# Recognition of Pseudomonas GroES by an antibody Fv

A tyrosine projects from a loop of the target and is held between the heavy and light chains of an antibody Fv. The target is Pseudomonas GroES, the co-chaperonin that assists GroEL in protein folding. No experiment stands behind the structures or binding outcomes described here; all are predictions.

Target sequence: MKLRPLHDRVVIRRSEEETKTAGGIVLPGSAAEKPNRGEIVAVGTGRVLDNGEVRALAVKVGDKVVFGPYSGSNTVKVDGEDLLVMSENEILAVVEG

Starting design: VH: EVKLVESGGDLVKPGGSLKLSCAASGFTFDDFAMSWVRQTPDKRLEWVATITQKGAETYYPDSVKGRFTISRDNAKNTLYLQIDSLKSEDTAIYFCARVPDRDYGSYWGQGTSVTVSS VL: DIVMTQSPATLSVTPGDRVSLSCRASQTIEFLLHWYQQKSHESPRLLIKFASTRISGIPSRFSGSGSGSDFTLSINSVEPEDVGVYYCQNFYRVPETFGGGTKLEIK

Structure prediction before any mutation:
């Protein structure tokens, strides 16, 4: 089952914490916190403006993004996986490269 | 013009309670997450609570969790902070602040003073 | 918790000097750092959001740089009105944490 976000909403698969050092050693006790990063897996149709026109979103499926600390609480469980749903304006940057 | 005006600060005894208010104007209040940040007498800044745009989620540091409750009334453009079981270390100026996002900056009110003294 | 360390604690300068204020985070906060200015008897004012984005109305002599764990606020040519305390703030992770501040004063 997939979520279909409405309007300016996006669905994000949050990145897992990287717990390894440069040498590949997993750090004990450090695995609890996830980064404020993820990959967009679905996007809404666009932001509906006051005049009824639809403005396209600045992000697309496959984009790797950074978001703020208060955006990570909007979790929806889909097929046993926790996904984030947020408005496009809560995305601070797309990671290039 | 964005304005945030705090009120409700007072002199209280340890174990007491206060409810702080913050009246907001000049922006669409329910588009923004809001925070309380306090400044202690030594001038250090400490974040104490954040509430999301619609009030669905609240966040606190461990130092105040269970004693402080942030809430908002979006119909009245007002942010609140209930502070219970007050301790001497809660003595500070309490600021209401709008959380910045990609497009918009932050604004802080003038603060309201809370003093906890025997 | 992410510890934010600012240095120096106090910086005494002459108007016209170029100054740099340091903020170091105890772990990466990527670019999610804010800089505030607090003048005497005033509330903090946001100068720079997200490490390098200057807020509208802030003079162009203020700039922010850095990412990861090392950040710098620069004032290209200090003016007397810049006297105050400057704070950096972790906005990457709850709890939000502030540095201890750098006091800027005129000799």
């Amino acid at each position: 089952m997939k979520l279909r976000p409405l309007h300016d909403r996006v669905v994000i698969r949050r990145s897992e914490e990287e717990t390894k050092t440069a040498g590949g050693i997993v750090l004990p006790g450090s695995a609890a916190e996830k980064p404020n990063r993820g990959e967009i897996v679905a996007v809404g149709t666009g932001r509906v403006l006051d005049n009824g026109e639809v403005r396209a979103l600045a992000v697309k499926v496959g984009d790797k993004v950074v978001f703020g600390p208060y955006s990570g609480s909007n979790t929806v469980k889909v097929d046993g996986e926790d996904l984030l749903v947020m408005s496009e304006n809560e995305i601070l940057a797309v990671v290039e490269g | 013009e964005v304005k945030l005006v705090e009120s409700g600060g007072d002199l209280v005894k340890p174990g007491g309670s206060l409810k702080l208010s913050c009246a907001a104007s000049g922006f669409t209040f329910d588009d923004f997450a809001m925070s309380w940040v306090r400044q202690t007498p030594d001038k250090r800044l400490e974040w104490v609570a954040t509430i999301t745009q619609k009030g669905a989620e609240t966040y606190y540091p461990d130092s105040v969790k269970g004693r402080f409750t942030i809430s908002r009334d979006n119909a009245k453009n007002t942010l609140y902070l209930q502070i219970d079981s007050l301790k001497s270390e809660d003595t500070a100026i309490y600021f209401c602040a709008r959380v910045p996002d990609r497009d918009y900056g932050s604004y802080w009110g003038q603060g309201t003073s809370v003093t906890v003294s025997s | 918790d992410i510890v934010m360390t600012q240095s120096p604690a106090t910086l005494s300068v002459t108007p016209g000097d170029r100054v740099s204020l340091s903020c170091r985070a105890s772990q990466t906060i990527e670019f999610l750092l804010h800089w505030y200015q607090q003048k005497s008897h005033e509330s903090p004012r946001l100068l720079i959001k997200f490490a390098s984005t200057r807020i509208s109305g802030i003079p162009s002599r203020f700039s922010g740089s850095g990412s990861g764990s090392d950040f710098t606020l620069s004032i290209n040519s200090v003016e007397p009105e810049d006297v105050g305390v400057y704070y950096c703030q972790n906005f990457y992770r709850v709890p939000e944490t502030f540095g201890g501040g750098t006091k800027l004063e005129i000799k």

Numbering runs sequentially along each chain, without an antibody scheme. Binder residues are marked heavy or light, and all others belong to GroES.

That tyrosine, Tyr70, hydrogen-bonds with heavy Thr50 and light Glu96, amid heavy Tyr59, heavy Val99, light Phe91 and light Val94. Light Phe31 covers a nonpolar patch formed by Val66, Leu92 and Ala93. Salt bridges join light Glu30 to Arg37 and light Arg93 to Glu33. Each step modifies the incumbent, the best design so far, and its changes are carried forward only if they improve the prediction.

## Step 1

In the heavy E57I + Y59R + R102Y variant, the predicted interaction with GroES is greatly weakened. In the incumbent, heavy Glu57 touches Ser73, heavy Tyr59 lies against Tyr70 and hydrogen-bonds to Ser73, and heavy Arg102 meets Asn89 and Leu92. The variant cannot be placed reliably, so its contacts offer no explanation.

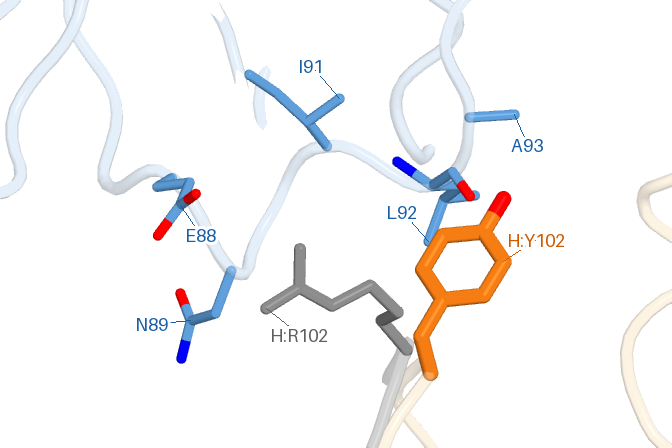
Heavy R102Y, overlaid on the earlier design's pose, is shown with the old side chain gray, the new one orange, and target residues including Glu88, Asn89 and Leu92 blue. These views use one predicted model apiece and draw its polar contacts as dashes; the text goes by what most predictions agree on, which may be fewer bonds.

## Step 2

Relative to the incumbent, heavy R102G + light Y92R gives a predicted binder of about equal strength. Heavy Gly102 replaces the arginine's packing with a main-chain hydrogen bond to Asn89. Light Arg92 only grazes Asn36, where the tyrosine packed and made a backbone hydrogen bond, and light Phe31 and light Leu32 leave Leu92. The new bond may offset these losses, or they may matter little.

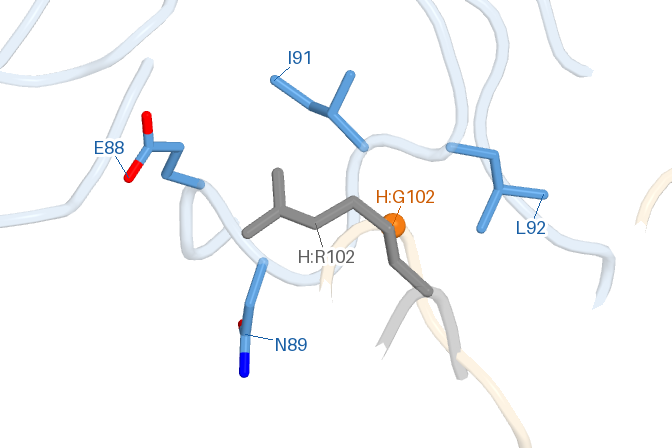
Heavy R102G is shown beside target Glu88, Asn89, Ile91 and Leu92.

## Step 3

For heavy T50M + Y59F + R102Y, the prediction is a setback. Heavy Met50 and heavy Phe59 lack the hydroxyls of their predecessors, which hydrogen-bond to Tyr70 and Ser73 respectively, and heavy Tyr102 replaces the flexible side chain beside Asn89 and Leu92 with a ring. Without a trustworthy model of the complex, the cause remains open.

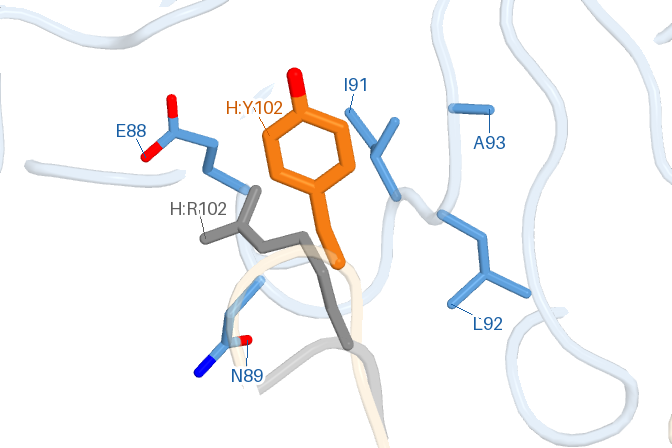
Heavy R102Y is shown with target Glu88, Asn89, Ile91, Leu92 and Ala93.

## Step 4

The computed consequence of heavy Y59H + light V94P is essentially preserved binding. Both new residues keep their predecessors' contact with Tyr70, which suggests some freedom in how that ring is enclosed. Hydrogen bonds to Ser73 and the Lys34 backbone disappear without evident net cost. The starting design remains the incumbent.

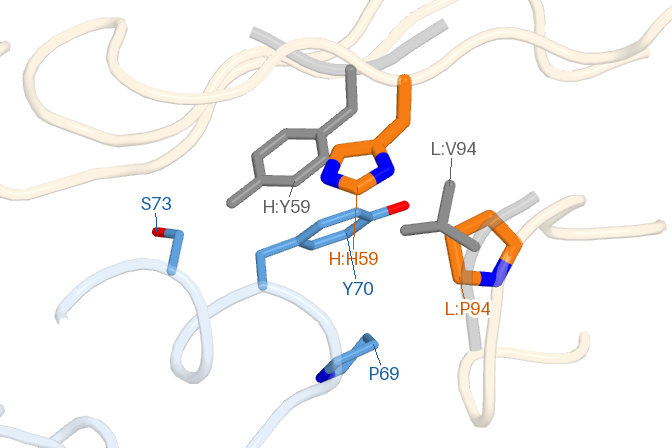
Heavy Y59H + light V94P is shown around target Pro69, Tyr70 and Ser73.

## Step 5

Should heavy Q53K + light Y92F be made, recognition of GroES is predicted to improve. Heavy Gln53, in CDR-H2, has no steady partner, whereas the longer, positive lysine forms a salt bridge with Glu90. Light Phe92 loses the backbone hydrogen bond to Asn36 and merely brushes it. Hydrogen bonds to Ser73 and Lys34 also lapse, and heavy Arg102 comes near the like-charged Arg55.

The new salt bridge is the likeliest source of the gain, although neither change is tested alone. Both are carried forward.

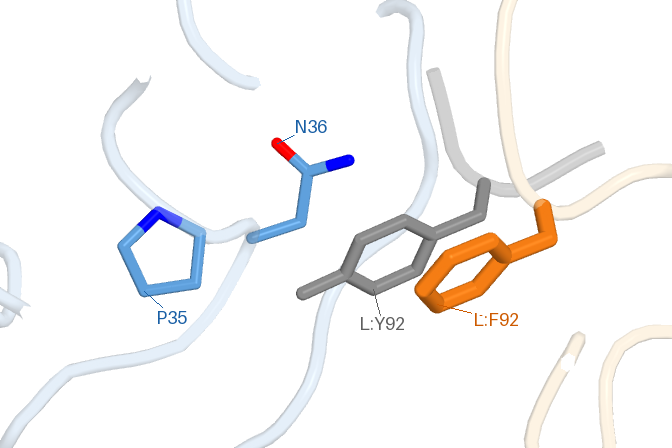
Light Y92F is shown beside target Pro35 and Asn36.

## Step 6

If heavy Y104H + light F31I is made, the Fv is expected to bind worse. Heavy position 104 makes only glancing contact with either side chain. Light Phe31, in CDR-L1, spans Val66, Leu92 and Ala93, while isoleucine scarcely reaches Ala93. The patch appears to need the reach and breadth of a ring as well as nonpolar character.

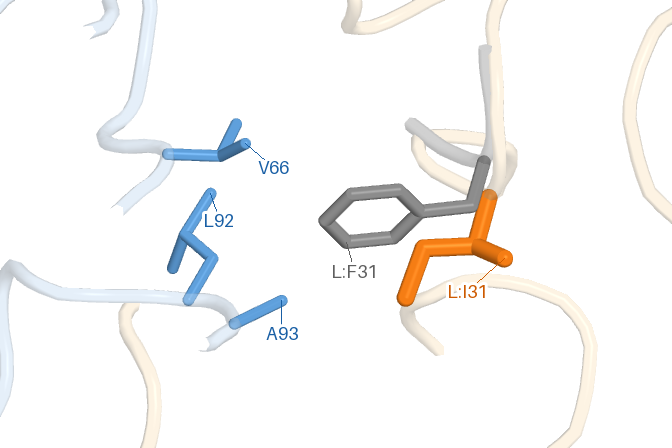
Light F31I is shown against target Val66, Leu92 and Ala93.

## Step 7

In the heavy D101N + light F91W variant, the modelled interaction is strengthened. Light Phe91, in CDR-L3, touches Pro69 and Tyr70; the larger indole keeps both and extends to Gly68 and Leu92, while light Leu32 recedes from Leu92. Heavy Asn101 stays against Asn89 but loses the aspartate's hydrogen bond.

Glycine leaves its backbone accessible to a flat ring, so wider coverage of this loop plausibly helps, though removal of the negative charge may also contribute. Both changes enter the incumbent.

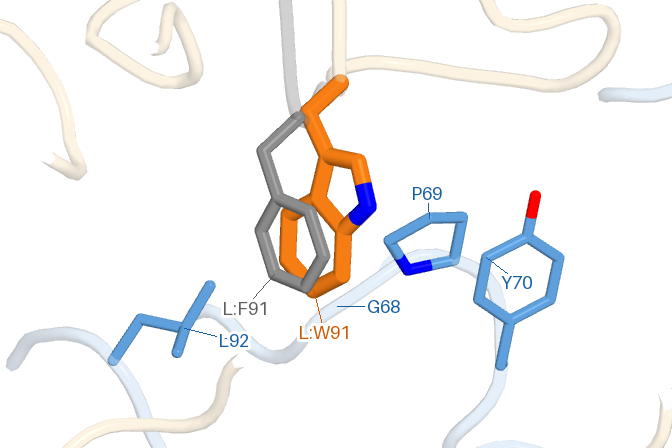
Light F91W is shown with target Gly68, Pro69, Tyr70 and Leu92.

## Step 8

Relative to the incumbent, heavy R102S + heavy D103V + light W91Y makes a poorer predicted binder. Heavy Arg102 by now forms a salt bridge with Glu88, which serine gives up while adding hydrogen bonds to the backbone of Asn89 and Ile91. Heavy Val103 touches Asn89 as the aspartate does. Light Tyr91 retains Pro69 and Tyr70 but falls short of Gly68 and Leu92. The added bonds apparently cannot repay the lost ion pair and ring surface.

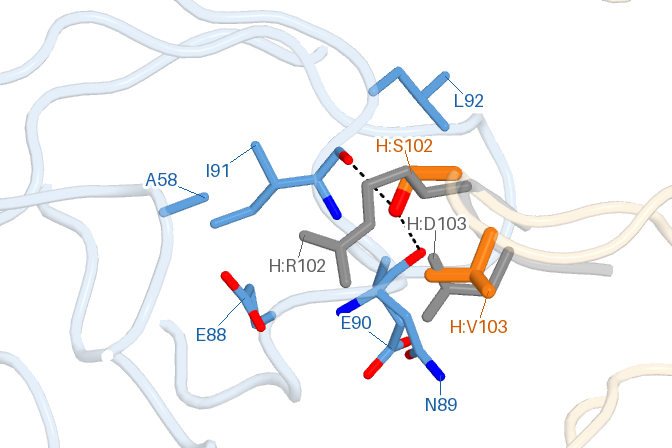
Heavy R102S + D103V is shown near target Glu88, Asn89, Ile91 and Leu92.

## Step 9

For heavy N101L + light W91K, the prediction is a large setback. Heavy Leu101 keeps contact with Asn89 and adds Glu90. Light Lys91, however, only skims Pro69 where the indole covers the loop, and light Phe31 slips off Leu92. A slender, charged side chain probably suits this largely nonpolar surface poorly.

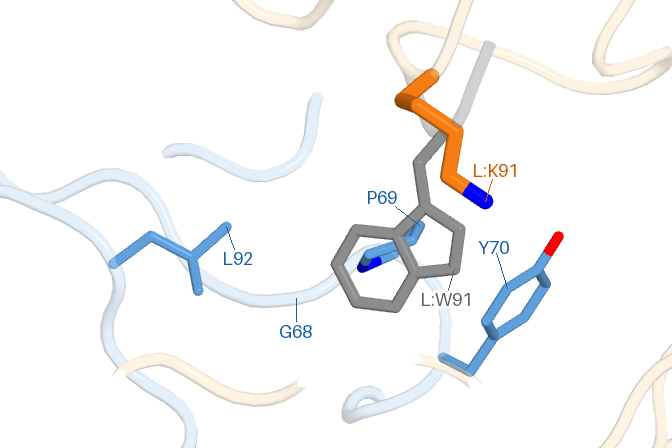
Light W91K is shown with target Gly68, Pro69, Tyr70 and Leu92.

## Step 10

The computed consequence of heavy N101R + light F50I is much weaker binding. The changed positions keep their partners, Asn89 and Leu92 respectively. Light Phe31 loses Leu92, but contacts appear elsewhere with Ile91, Val66 and Asn36. These shifts do not explain so large a decline; the added charge or the missing aromatic face could be responsible.

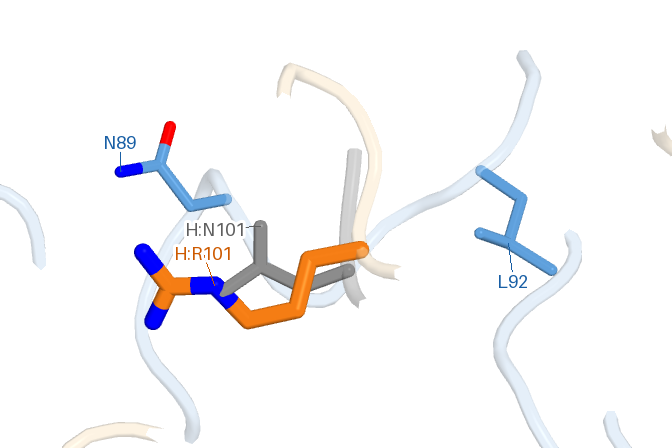
Heavy N101R is shown beside target Asn89 and Leu92.

## Step 11

Should heavy R102T + light E96H be made, recognition is predicted to deteriorate sharply. Heavy Thr102 trades the Glu88 salt bridge for hydrogen bonds to the target backbone, and heavy Asp103 gains polar contacts with Arg47 and Asn89. Light His96 still hydrogen-bonds to Tyr70, but light Val94 loses that ring and light Trp91 loses Gly68. A carboxylate may be the better partner for the phenolic hydroxyl, or histidine may disturb the pocket, but neither effect can be separated from the heavy-chain change.

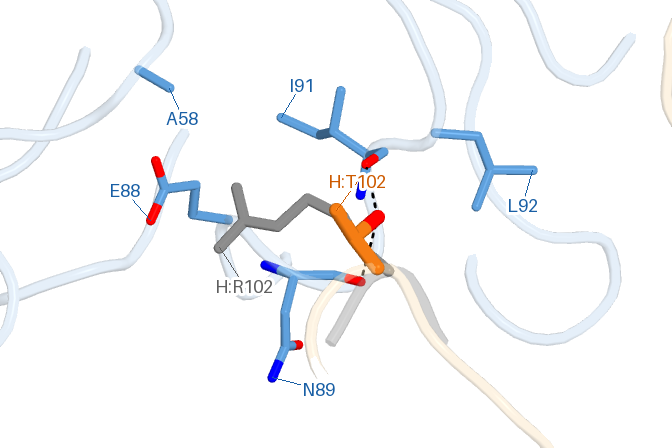
Heavy R102T is shown near target Glu88, Asn89 and Ile91.

## Step 12

If heavy Y59T + light F31I is made, the Fv is expected to bind far worse. The short heavy Thr59 hardly reaches Tyr70, and light Ile31 has no lasting contact with the nonpolar patch. Since histidine is tolerated at heavy position 59 in step 4, the useful feature there seems to be a ring against Tyr70. Its loss may explain why this decline exceeds that of step 6.

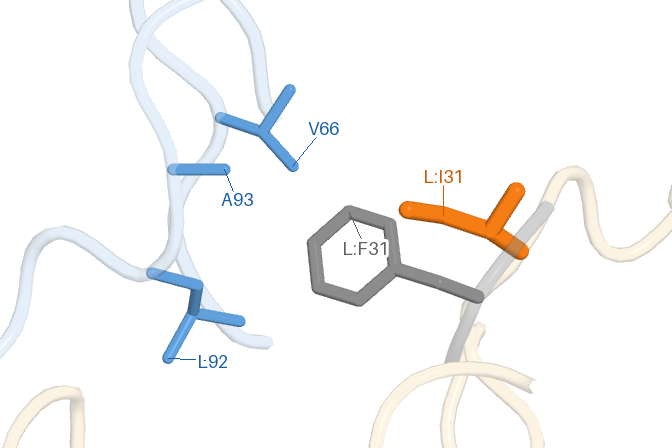
Light F31I is shown facing target Val66, Leu92 and Ala93.

## Step 13

In the heavy Y104T + light E30D variant, the predicted interaction is about the same. Heavy position 104 has no stable partner before or after, and light Asp30 maintains the salt bridge to Arg37. The flexible arginine can presumably accommodate a shorter acid. The incumbent from step 7 stands.

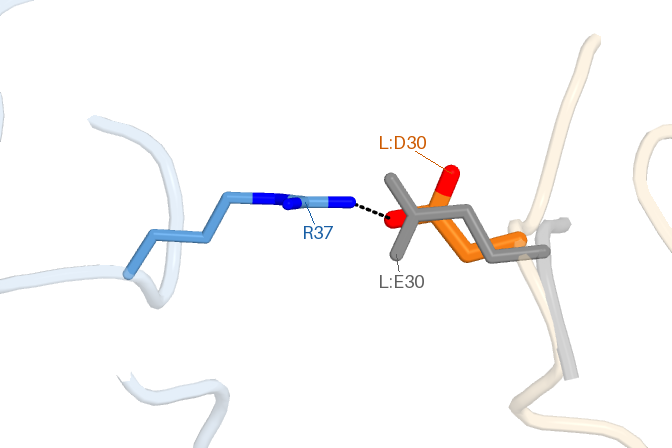
Light E30D is shown with target Arg37.

## Step 14

Relative to the incumbent, heavy T50L + light L32F makes a much poorer predicted binder. Heavy Leu50 touches Tyr70 but cannot supply threonine's hydrogen bond. Light Phe32 engages Val66, Phe67 and Leu92 where leucine makes only marginal contact, yet light Phe31 loses Leu92 and Ala93. The adjacent rings may compete for the same surface, and new contacts with Arg47, Ser87 and Ile91 do not rescue the variant.

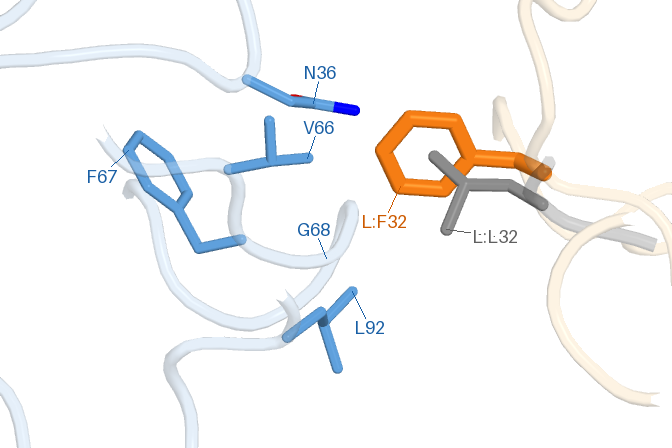
Light L32F is shown near target Val66, Phe67 and Leu92.

## Step 15

For heavy A33G + heavy E57P + light F50Y, the prediction is an improvement. Heavy position 33 still has no steady contact, heavy Pro57 still meets Ser73, and light Tyr50 keeps a ring against Leu92. Elsewhere, heavy Lys53 gains a hydrogen bond to Ser87.

The direct contacts explain little. Proline restricts the backbone and may steady CDR-H2, which also carries heavy Lys53, but no single change can be credited. All three are carried forward.

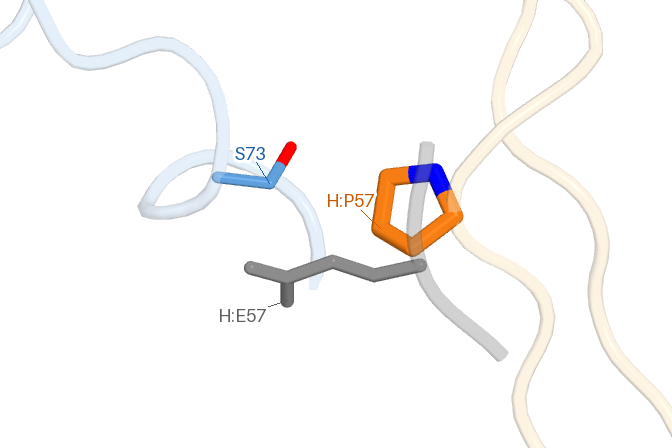
Heavy E57P is shown beside target Ser73.

## Step 16

The computed consequence of light Y50R + R93H is weakened binding. Light Arg50 still touches Leu92 but brings a charge to a nonpolar partner; light Phe31 loses that leucine as light Trp91 regains it. Light His93, shorter than arginine and mostly neutral, forfeits the salt bridge to Glu33. Either change could account for the decline.

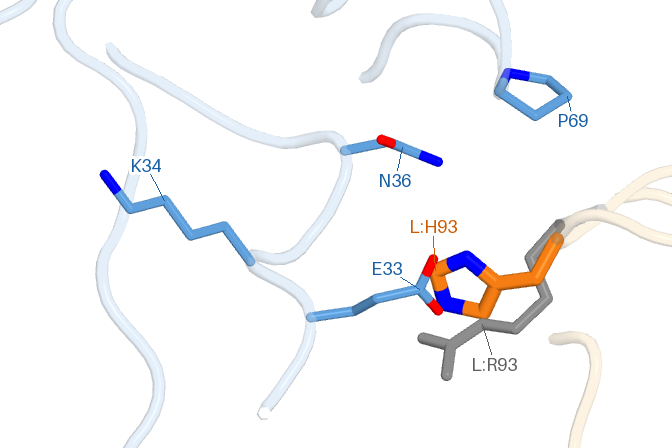
Light R93H is shown with target Glu33, Lys34, Asn36 and Pro69.

## Step 17

Should heavy N101G + light F31H + light V94Y be made, recognition is predicted to deteriorate severely. The changes remove a side chain that touches Asn89, make the ring over the nonpolar patch more polar, and add bulk beside Tyr70. No dependable binding geometry emerges, so their separate effects are unknown.

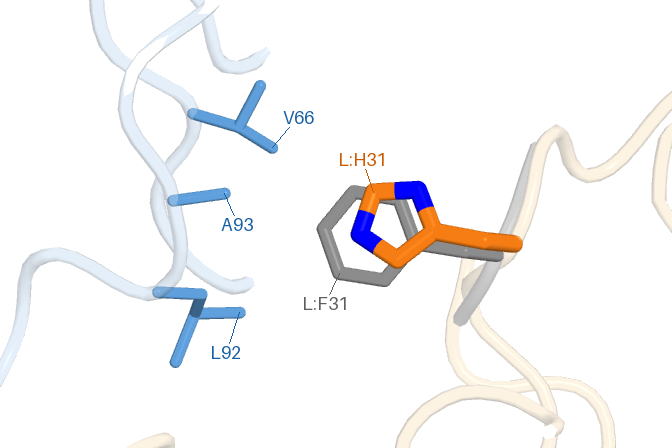
Light F31H, overlaid on the earlier design's pose, is shown with target Val66, Leu92 and Ala93.

## The resulting design

The best design is the incumbent from step 15, with heavy A33G + Q53K + E57P + D101N and light F50Y + F91W + Y92F. It is predicted to bind far better than the start, and its interface is modelled with confidence.

Final design: VH: EVKLVESGGDLVKPGGSLKLSCAASGFTFDDFGMSWVRQTPDKRLEWVATITKKGAPTYYPDSVKGRFTISRDNAKNTLYLQIDSLKSEDTAIYFCARVPNRDYGSYWGQGTSVTVSS VL: DIVMTQSPATLSVTPGDRVSLSCRASQTIEFLLHWYQQKSHESPRLLIKYASTRISGIPSRFSGSGSGSDFTLSINSVEPEDVGVYYCQNWFRVPETFGGGTKLEIK

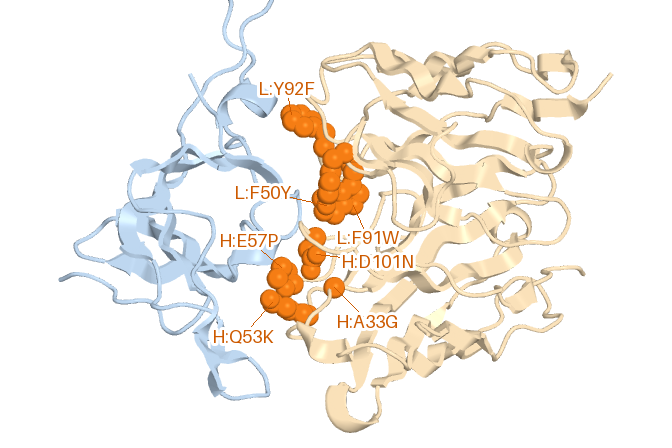
The whole final complex is shown with the target pale blue, the binder pale orange, and side chains that differ from the start as orange spheres.

## What GroES asks of a binder

The predictions favor enclosing Tyr70, with hydrogen bonds from heavy Thr50 and light Glu96, a ring at heavy 59, and compact valine or proline at light 94. They favor broad aromatic faces nearby: light Trp91 across Gly68, Pro69 and Tyr70, light Phe31 over Val66, Leu92 and Ala93, and a ring at light 50 against Leu92.

Around this core they favor complementary charges: heavy Lys53 for Glu90, light Arg93 for Glu33, and either acid at light 30 for Arg37. Heavy Asn101 and heavy Arg102 line Asn89, with the arginine also pairing with Glu88, although glycine is tolerated in its place in an early variant.

Because the changes come in groups, each preference is an inference. On that footing, the predictions argue against replacing the contacting rings with aliphatic or charged side chains, crowding light Phe31 with a bulky neighbor, or exchanging the polar partners of Tyr70.